# Nanobody design against a bacterial DUF6883 domain-containing protein

Target, a bacterial DUF6883 domain-containing protein (possibly one domain of it): MHIPNPDQARVERPKILEYLLNREHPDGQSKARFFEQCGFRRSQWRRLAEALRNQARRSEVTAVRESPHGTRYVVEGPIDTPTGNRPEVRTVWIIEQDQSEPGSRLVTAYPLSSSDR

Starting nanobody (VHH, 124 residues): QVQLVESGGGLVQAGGSLRLSCAASRRISNLNAMAWFRQAPGKEREFVAKIFWSSGGTTYGDSVKGRFTISRDKGKNTVYLQMDSLKPEDTAVYYCAAILNVLIDGEPWLRIYWGQGTQVTVSS

Predicted complex (target, then binder):
């Protein structure tokens, strides 16, 4: 099973530039370091966005959480990177309760460790 | 890790019956439910049936209500799907799923493990 409408999954520019590739973010520093080590750069933020969308298209949902505000989905699987490595990552997606858009939106992404598997 | 082994698929004539089985490799202490999904070529995976492991409560997809019955044997860590009144539209790969109560980053989630699938083909 994949996320709902996987071809319409959304990764917003501020999610990339203000969080996932922002070494100054208090909660995202280690994530930014990881993605930069994979060869992702802020000037080409769309490359990371597309890699995360492709991960969600190719990999299956591994966990689900429902709430009054919406449904969240965990997808675990490899991403393609500029360095050519294919590290295993966890992405979290949300479909909000009142959203009219057909696709989910990225909440966060980070590498899996061997203990997470 | 949870390993799931499906069996019981095959070829059957329309109107016939099949019984699918899915065995977990070991007892799962945090098991919430077991379920069956199916996927026809070129289509998305579709919910078929679910059984809550502790209570035995069941839910069914609309297209199979009244024709399919899910059941469990806790002692064998096995879920079953009895499929009656089969139609050509039921032709698909049937996947077993184990749904576990887990914590991810301190929050409660339902984690899903999938079997490899078993083919069911219903001829007209």
């Amino acid at each position: 099973m994949h996320i709902p409408n996987p071809d319409q999954a959304r990764v917003e520019r501020p999610k990339i530039l203000e969080y996932l590739l922002n070494r100054e973010h208090p909660d995202g520093q280690s994530k930014a370091r990881f993605f930069e080590q994979c060869g992702f750069r802020r000037s080409q933020w769309r490359r990371l966005a597309e890699a995360l969308r492709n991960q969600a298209r190719r990999s299956e949902v591994t966990a689900v959480r429902e709430s009054p505000h919406g449904t969240r989905y965990v997808v675990e699987g490899p991403i393609d990177t500029p360095t050519g490595n294919r590290p295993e990552v966890r992405t979290v997606w949300i479909i909000e309760q009142d959203q009219s858009e057909p696709g989910s939106r990225l909440v966060t992404a980070y590498p899996l460790s061997s203990s997470d598997r | 890790q949870v390993q799931l082994v499906e069996s019981g698929g095959g070829l059957v004539q329309a109107g016939g019956s099949l019984r699918l089985s899915c065995a977990a490799s070991r007892r799962i202490s945090n098991l919430n439910a077991m379920a069956w999904f199916r996927q026809a070529p070129g289509k998305e995976r579709e919910f078929v049936a679910k059984i809550f492991w502790s209570s035995g409560g069941t839910t069914y997809g609309d297209s199979v209500k009244g024709r399919f019955t899910i059941s469990r044997d806790k002692g064998k860590n096995t879920v079953y799907l009895q499929m009656d009144s089969l139609k050509p539209e039921d032709t698909a790969v049937y996947y077993c799923a184990a749904i576990l109560n887990v914590l991810i980053d301190g929050e409660p989630w339902l984690r899903i493990y999938w079997g490899q699938g078993t083919q069911v083909t219903v001829s007209s």

Residues are numbered sequentially along each chain, not by an antibody scheme. The site lay mainly on the target's strands, taking in Thr62 to Arg65, Arg72, Val74, Glu76, Arg90, Val92 and Tyr110, with loop residues such as Met1 and Glu60. The starting nanobody met it mostly through CDR3, whose Leu110 and Ile112 formed backbone hydrogen bonds with target Val64 and Thr62. From the framework, Arg45 and Trp114 reached target Glu60.

All structures and changes in binding described here came from computation, not from measurement. Each trial was made on, and compared with, the best design up to that point, called the parent sequence.

Trial 1. With CDR3 Pro108 mutated to Thr, binding was predicted to be comparable. The proline had only grazed target Arg65, whereas the threonine hydrogen-bonded to it through the backbone. Binder Glu107 switched its salt bridge from target Arg65 to Arg72, and binder Ile112 lost its backbone bond to target Thr62. Gains and losses may have cancelled, and the parent sequence was kept.

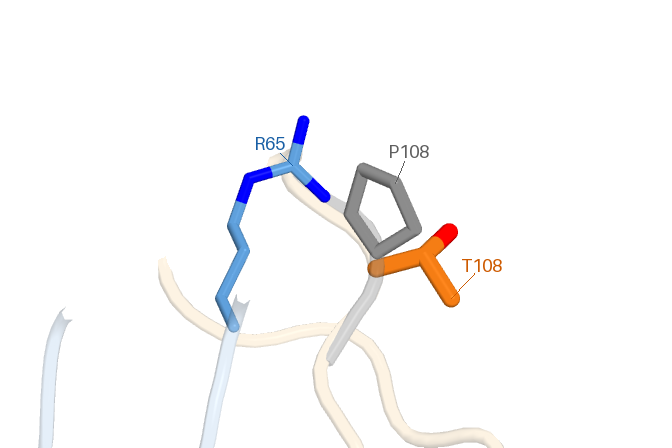
Pro108 to Thr beside target Arg65, with the old side chain in gray, the new one in orange and target residues in blue. Each close-up shows one of several predicted models, with close polar atoms joined by dashes; a bond that most other predictions lack is treated as absent in the text.

Trial 2. The variant combining Ile104 to Asp and Asp105 to Glu, both in CDR3, was expected to bind more weakly than the parent sequence. Ile104 had rested against target Arg90, and Asp105 had hydrogen-bonded to target Tyr110. The variant could not be placed reliably on the target. Either losing a hydrophobic side chain or lengthening the acidic one could have been responsible, and neither mutation was kept.

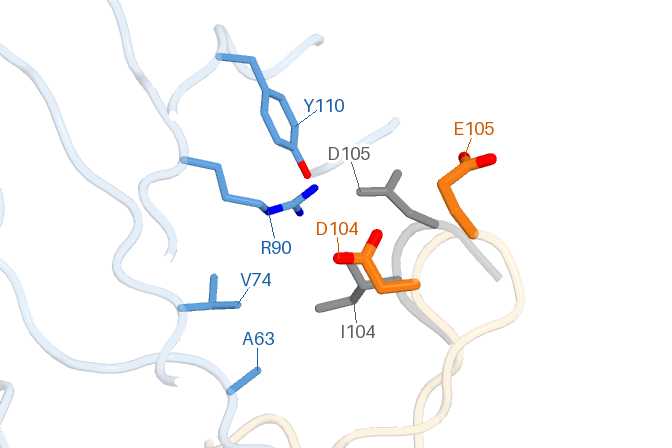
Ile104 to Asp and Asp105 to Glu, overlaid on the parent's pose, with target Ala63, Val74, Arg90 and Tyr110.

Trial 3. Judged against the parent sequence, Pro108 to Leu gave diminished predicted binding. The proline's light touch on target Arg65 had offered little to lose, yet no dependable binding mode emerged. Since threonine had been tolerated, the larger, wholly nonpolar leucine may have fitted this part of the loop poorly. Proline stayed.

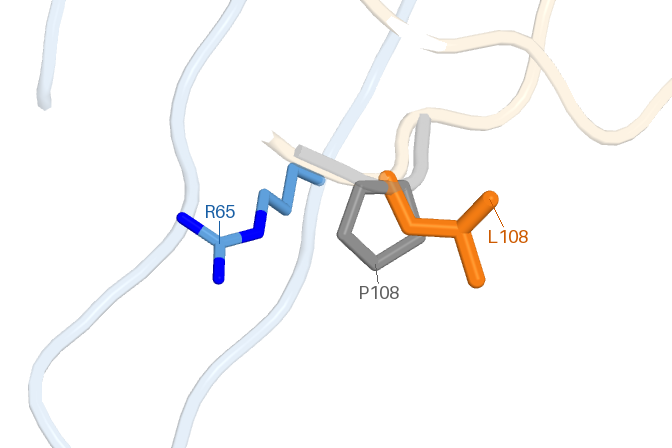
Pro108 to Leu beside target Arg65.

Trial 4. When CDR3 Trp109 was mutated to Tyr, modelled binding was better. The tryptophan had covered target Ala63, Val64, Arg65, Arg72, Tyr73, Val74 and Val92, a patch where small hydrophobic residues and arginine stems suit an aromatic ring. Tyrosine gave up Tyr73 and Val92 but held the rest. Meanwhile binder Ile104 reached target Val74, and binder Pro108 gained a backbone hydrogen bond to target Arg65. The smaller ring may have let the loop settle closer, and this variant became the parent sequence.

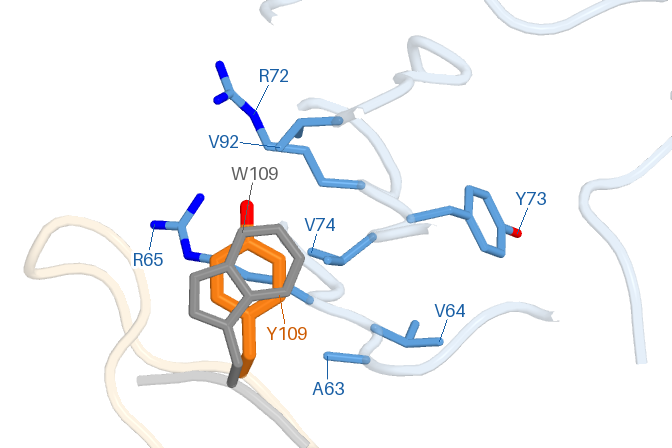
Trp109 to Tyr among target Ala63, Val64, Arg65, Arg72, Tyr73, Val74 and Val92.

Trial 5. The variant carrying Asp105 to Tyr and Pro108 to Leu showed far weaker computed binding than the parent sequence. Asp105 had hydrogen-bonded to target Tyr110, while Pro108 had both packed against and bonded to target Arg65. The variant's position on the target was uncertain. Leu108 had already been unfavorable alone, so the tyrosine's share could not be established. Both mutations were dropped.

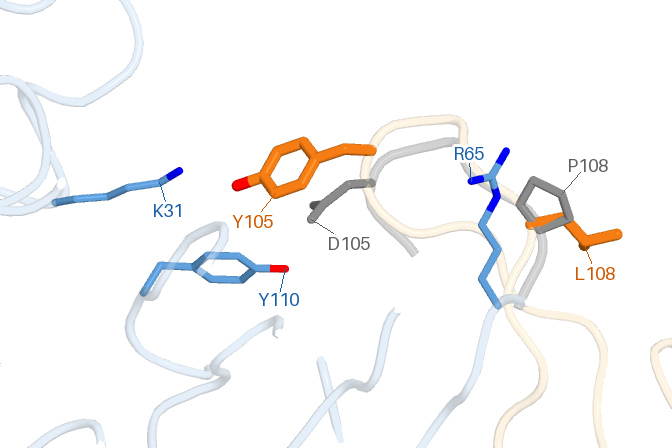
Asp105 to Tyr and Pro108 to Leu, with target Lys31, Arg65 and Tyr110.

Trial 6. Relative to the parent sequence, Glu107 to Leu together with Ile112 to Tyr, both in CDR3, conferred improved predicted binding. Leu107 gave up the glutamate's salt bridge with target Arg65 but still lay against that residue, whose aliphatic stem can accommodate a nonpolar neighbor. Tyr112 retained the backbone bond to target Thr62, and binder Trp114 lost contact with target Met1. These contacts did not explain the gain or show which mutation supplied it. Both were carried forward.

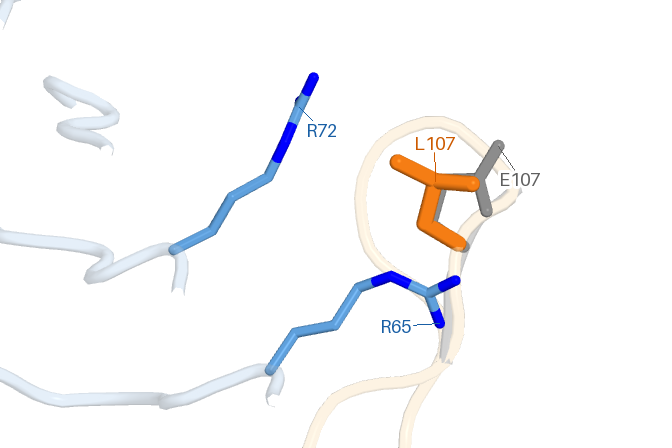
Glu107 to Leu, with target Arg65 and Arg72.

Trial 7. With Tyr109 mutated to Arg, binding was expected to be far poorer. The tyrosine had spanned target Ala63, Val64, Arg65, Arg72 and Val74, and the variant found no reliable placement. Removing the ring and setting a positive charge between two target arginines probably both counted against it. Tyr109 was retained.

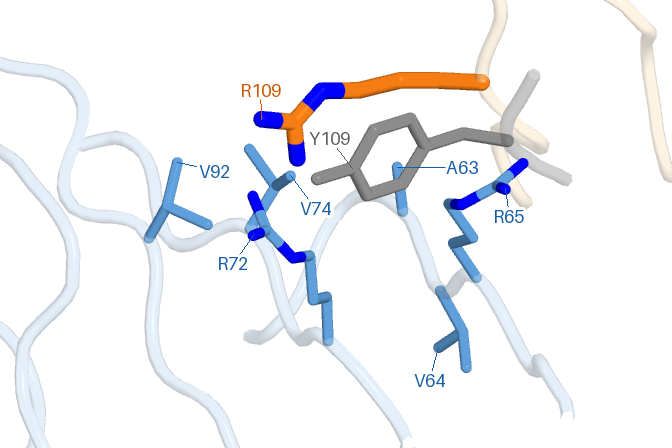
Tyr109 to Arg, overlaid on the parent's pose, with target Ala63, Val64, Arg65, Arg72, Val74 and Val92.

Trial 8. The CDR3 Arg111 to Asn variant was predicted to bind far more weakly than the parent sequence. The arginine had lain along target Thr62 and Ala63 and formed a salt bridge with Glu76, despite the nearby positive charge of Arg90. No convincing complex was obtained with asparagine, which is neutral and presumably too short to reach the glutamate. The mutation was discarded.

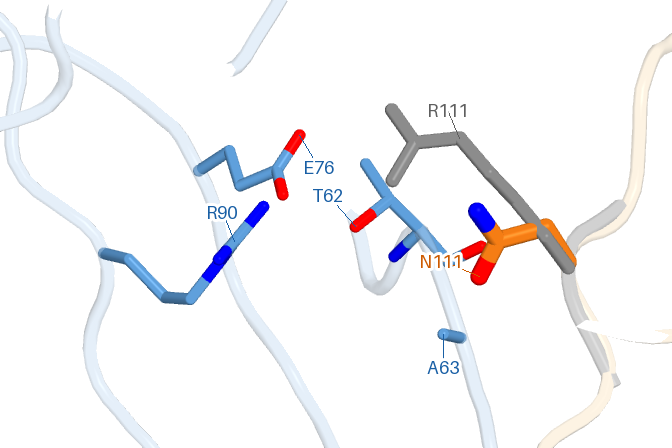
Arg111 to Asn, overlaid on the parent's pose, with target Thr62, Ala63, Glu76 and Arg90.

Trial 9. Compared with the parent sequence, Pro108 to Asp plus Tyr109 to Asp greatly diminished modelled binding. Both original residues had touched target Arg65, with the tyrosine also covering the hydrophobic patch beside it. Acids might seem a match for target Arg65 and Arg72, but no binding mode could be assigned with confidence. Loss of the ring was a plausible cause, although the mutations were not separated. Neither was kept.

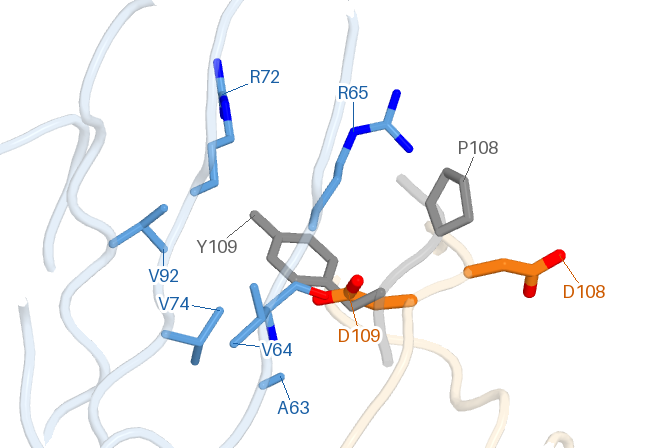
Pro108 to Asp and Tyr109 to Asp, overlaid on the parent's pose, with target residues including Arg65, Arg72 and Val74.

Trial 10. When CDR2 Phe52 was mutated to Lys, predicted binding was better. Neither side chain made a consistent contact with the target, so the interface offered no explanation. An indirect effect on the nanobody's own surface or loop arrangement was possible. Lys52 joined the parent sequence.

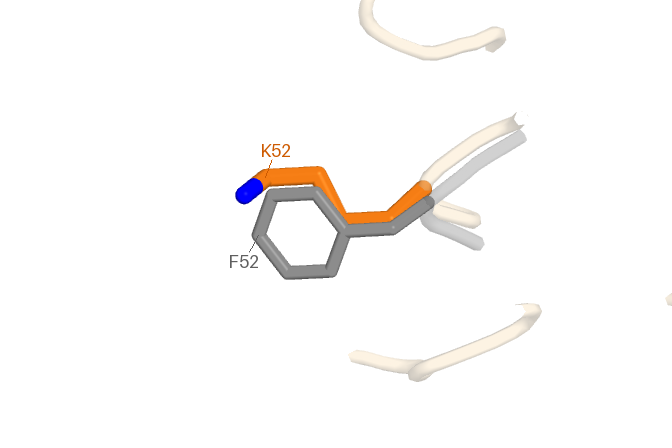
Phe52 to Lys, with no target residue near enough to be drawn.

Trial 11. The Tyr109 to Glu variant was expected to show far weaker binding than the parent sequence. The ring's packing around target Val64, Arg65 and Val74 gave way to an unresolved binding mode. With both charges now unfavorable here, the patch appeared to need a broad, largely nonpolar surface more than a charge partner. The parent sequence stood.

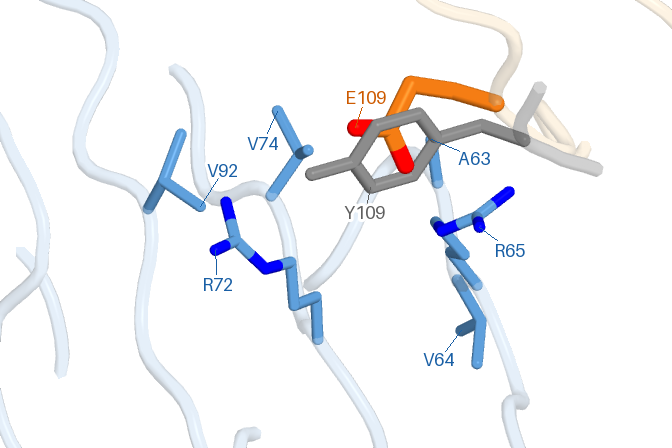
Tyr109 to Glu, overlaid on the parent's pose, with target Ala63, Val64, Arg65, Arg72, Val74 and Val92.

Trial 12. Set against the parent sequence, CDR3 Leu110 to Tyr with Tyr112 to Val sharply reduced computed binding. Binder position 110 kept its backbone bond to target Val64. Tyr112, which by now packed against target Met1 as well as bonding to Thr62, gave way to a valine that only brushed Thr62. Binder Arg111 also lost contact with target Ala63. This end of CDR3 seemed to have loosened, though neither mutation could be blamed alone. Both were rejected.

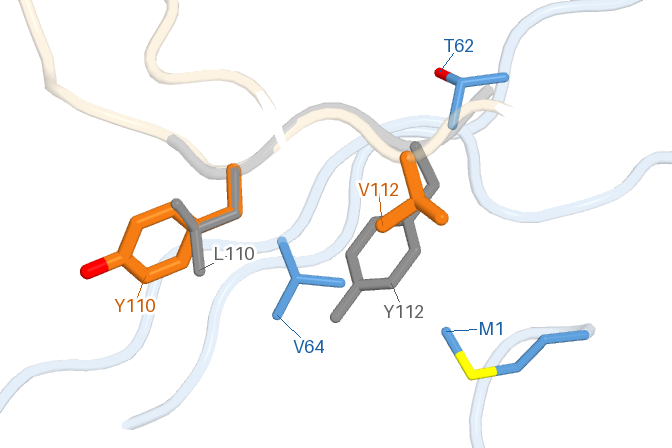
Leu110 to Tyr and Tyr112 to Val, with target Met1, Thr62 and Val64.

Trial 13. With Tyr112 returned to Ile, binding was predicted to be poorer. The backbone bond to target Thr62 survived, but the packing against target Met1 did not. This isolated a benefit of tyrosine, perhaps because its ring reached the flexible, nonpolar methionine. It also suggested that Tyr112 had contributed in trial 6. Tyrosine remained.

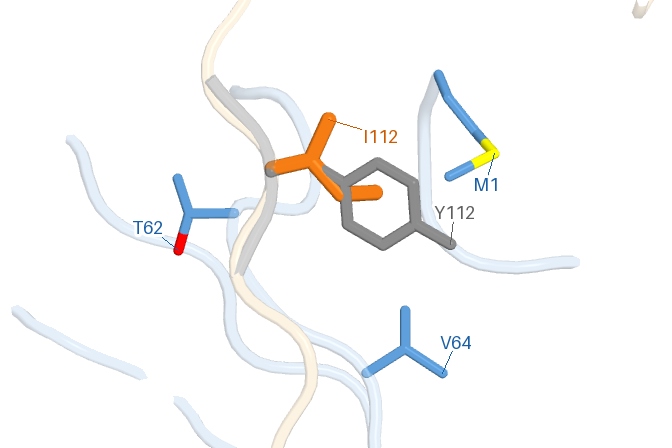
Tyr112 to Ile, with target Met1, Thr62 and Val64.

Trial 14. The Arg111 to Trp variant showed far weaker modelled binding than the parent sequence. Tryptophan still lay on target Thr62 and Ala63 and touched Glu76, but could not form the salt bridge. Binder Tyr112 gained contact with target Val64, while the parent's hydrogen bond from binder Gln1 to the backbone of target Arg117 was lost. Taken with trial 8, this suggested that pairing with Glu76 mattered more than bulk or relief from the like charge of target Arg90. Arg111 stayed.

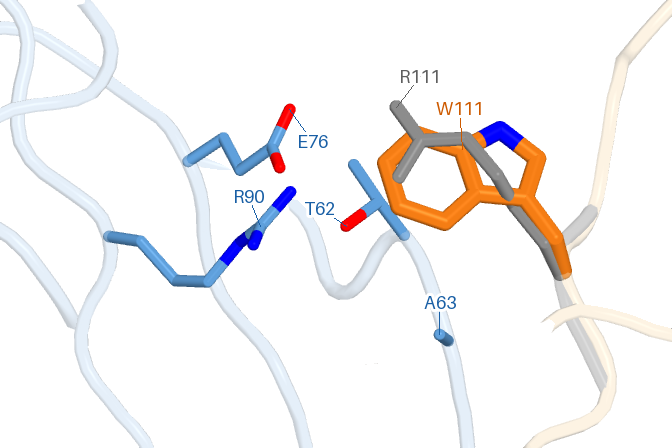
Arg111 to Trp, with target Thr62, Ala63, Glu76 and Arg90.

Trial 15. Judged against the parent sequence, Pro108 to Asn with Tyr112 to Arg lowered predicted binding. Asn108 kept the backbone bond to target Arg65 but not the packing. Arg112 only skimmed target Met1 and Thr62, without the backbone bond. Binder Leu107 picked up target Arg72, but binder Gln1 and Arg111 lost their contacts with target Arg117 and Ala63, respectively. Either mutation could have mattered, and neither was adopted.

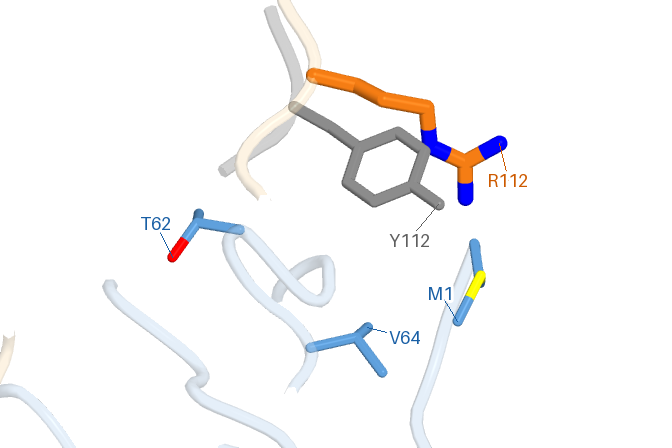
Tyr112 to Arg, with target Met1, Thr62 and Val64.

Trial 16. When Ile104 was mutated to Leu and Leu110 to Tyr, binding was expected to be poorer. Leu104 held on to target Val74 but lost Arg90, possibly because its branch sits farther from the backbone. Binder position 110 again kept its backbone bond to target Val64. Binder Trp114 regained target Met1, while the Gln1 bond to target Arg117 and the Arg111 contact with target Ala63 disappeared. The two effects could not be separated, and the parent sequence was unchanged.

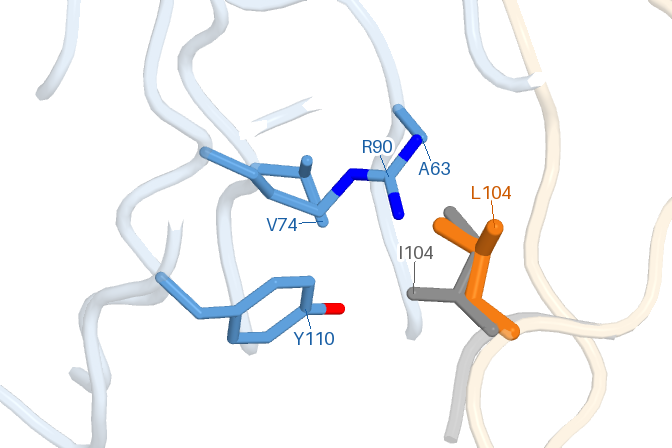
Ile104 to Leu, with target Ala63, Val74, Arg90 and Tyr110.

Trial 17. The Tyr112 to His variant was computed to bind far more weakly than the parent sequence. Histidine preserved the backbone bond to target Thr62 but lost Met1, while binder Leu107 gained target Arg72. A smaller, more polar ring was evidently no substitute, though the contacts did not explain why the drop exceeded that for isoleucine. The mutation was not kept.

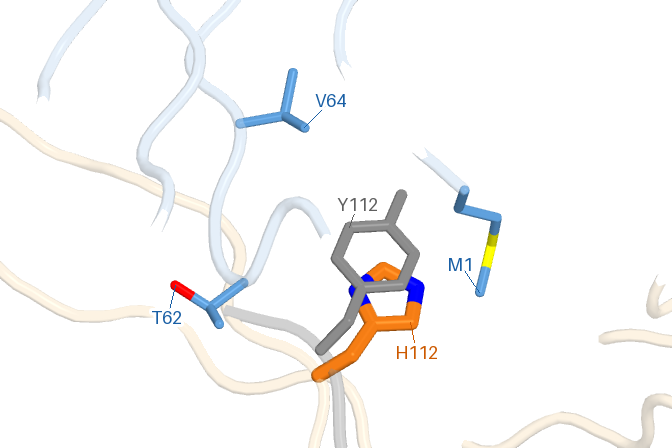
Tyr112 to His, with target Met1, Thr62 and Val64.

Trial 18. Relative to the parent sequence, Tyr109 to Asn greatly diminished predicted binding. The tyrosine's contacts with target Ala63 to Arg65, Arg72 and Val74 were replaced by no trustworthy placement. A neutral polar residue thus fared like the charged ones, pointing to the missing ring as the common cause. Tyr109 was retained.

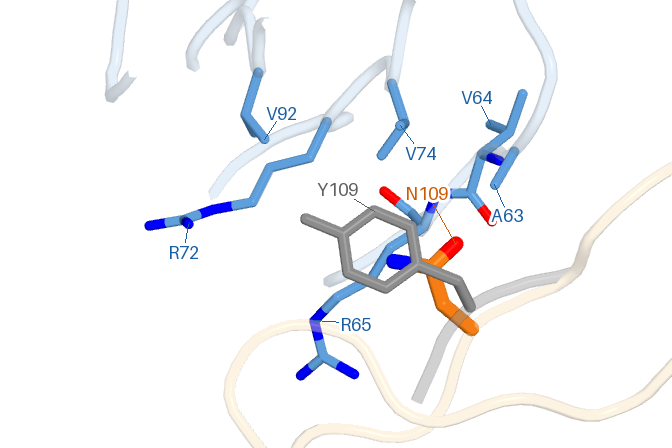
Tyr109 to Asn, overlaid on the parent's pose, with target Ala63, Val64, Arg65, Arg72, Val74 and Val92.

The best design overall came from trial 10 and carried Phe52 to Lys, Glu107 to Leu, Trp109 to Tyr and Ile112 to Tyr. It was predicted to bind far better than the starting nanobody, with a confidently modelled interface.

Final sequence: QVQLVESGGGLVQAGGSLRLSCAASRRISNLNAMAWFRQAPGKEREFVAKIKWSSGGTTYGDSVKGRFTISRDKGKNTVYLQMDSLKPEDTAVYYCAAILNVLIDGLPYLRYYWGQGTQVTVSS

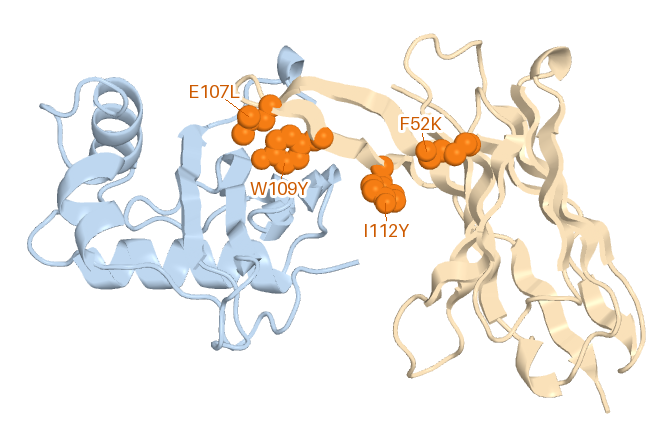
The whole final complex, with the target in pale blue, the binder in pale orange and side chains that differ from the start as orange spheres.

The predictions favored a CDR3 that paired its backbone with target Val64 and Thr62 and presented three key side chains. Binder position 109 needed an aromatic ring, tyrosine ahead of tryptophan, over the patch around target Val64, Arg65, Arg72 and Val74. Position 111 favored arginine, reaching target Glu76. Position 112 favored tyrosine, lying against target Met1.

Around these, the favored design kept Ile104 on target Val74 and Arg90, Asp105 bonded to target Tyr110, Leu107 and Pro108 against target Arg65, and Leu110 opposite target Val64. Of these supporting positions, only 108 was varied alone. Lys52 was favored without any clear interface role.

The predictions argued against charged or small polar residues at 109, even acids facing the target's arginines, and against giving up the salt bridge at 111. They also disfavored histidine or isoleucine at 112 and leucine at 108.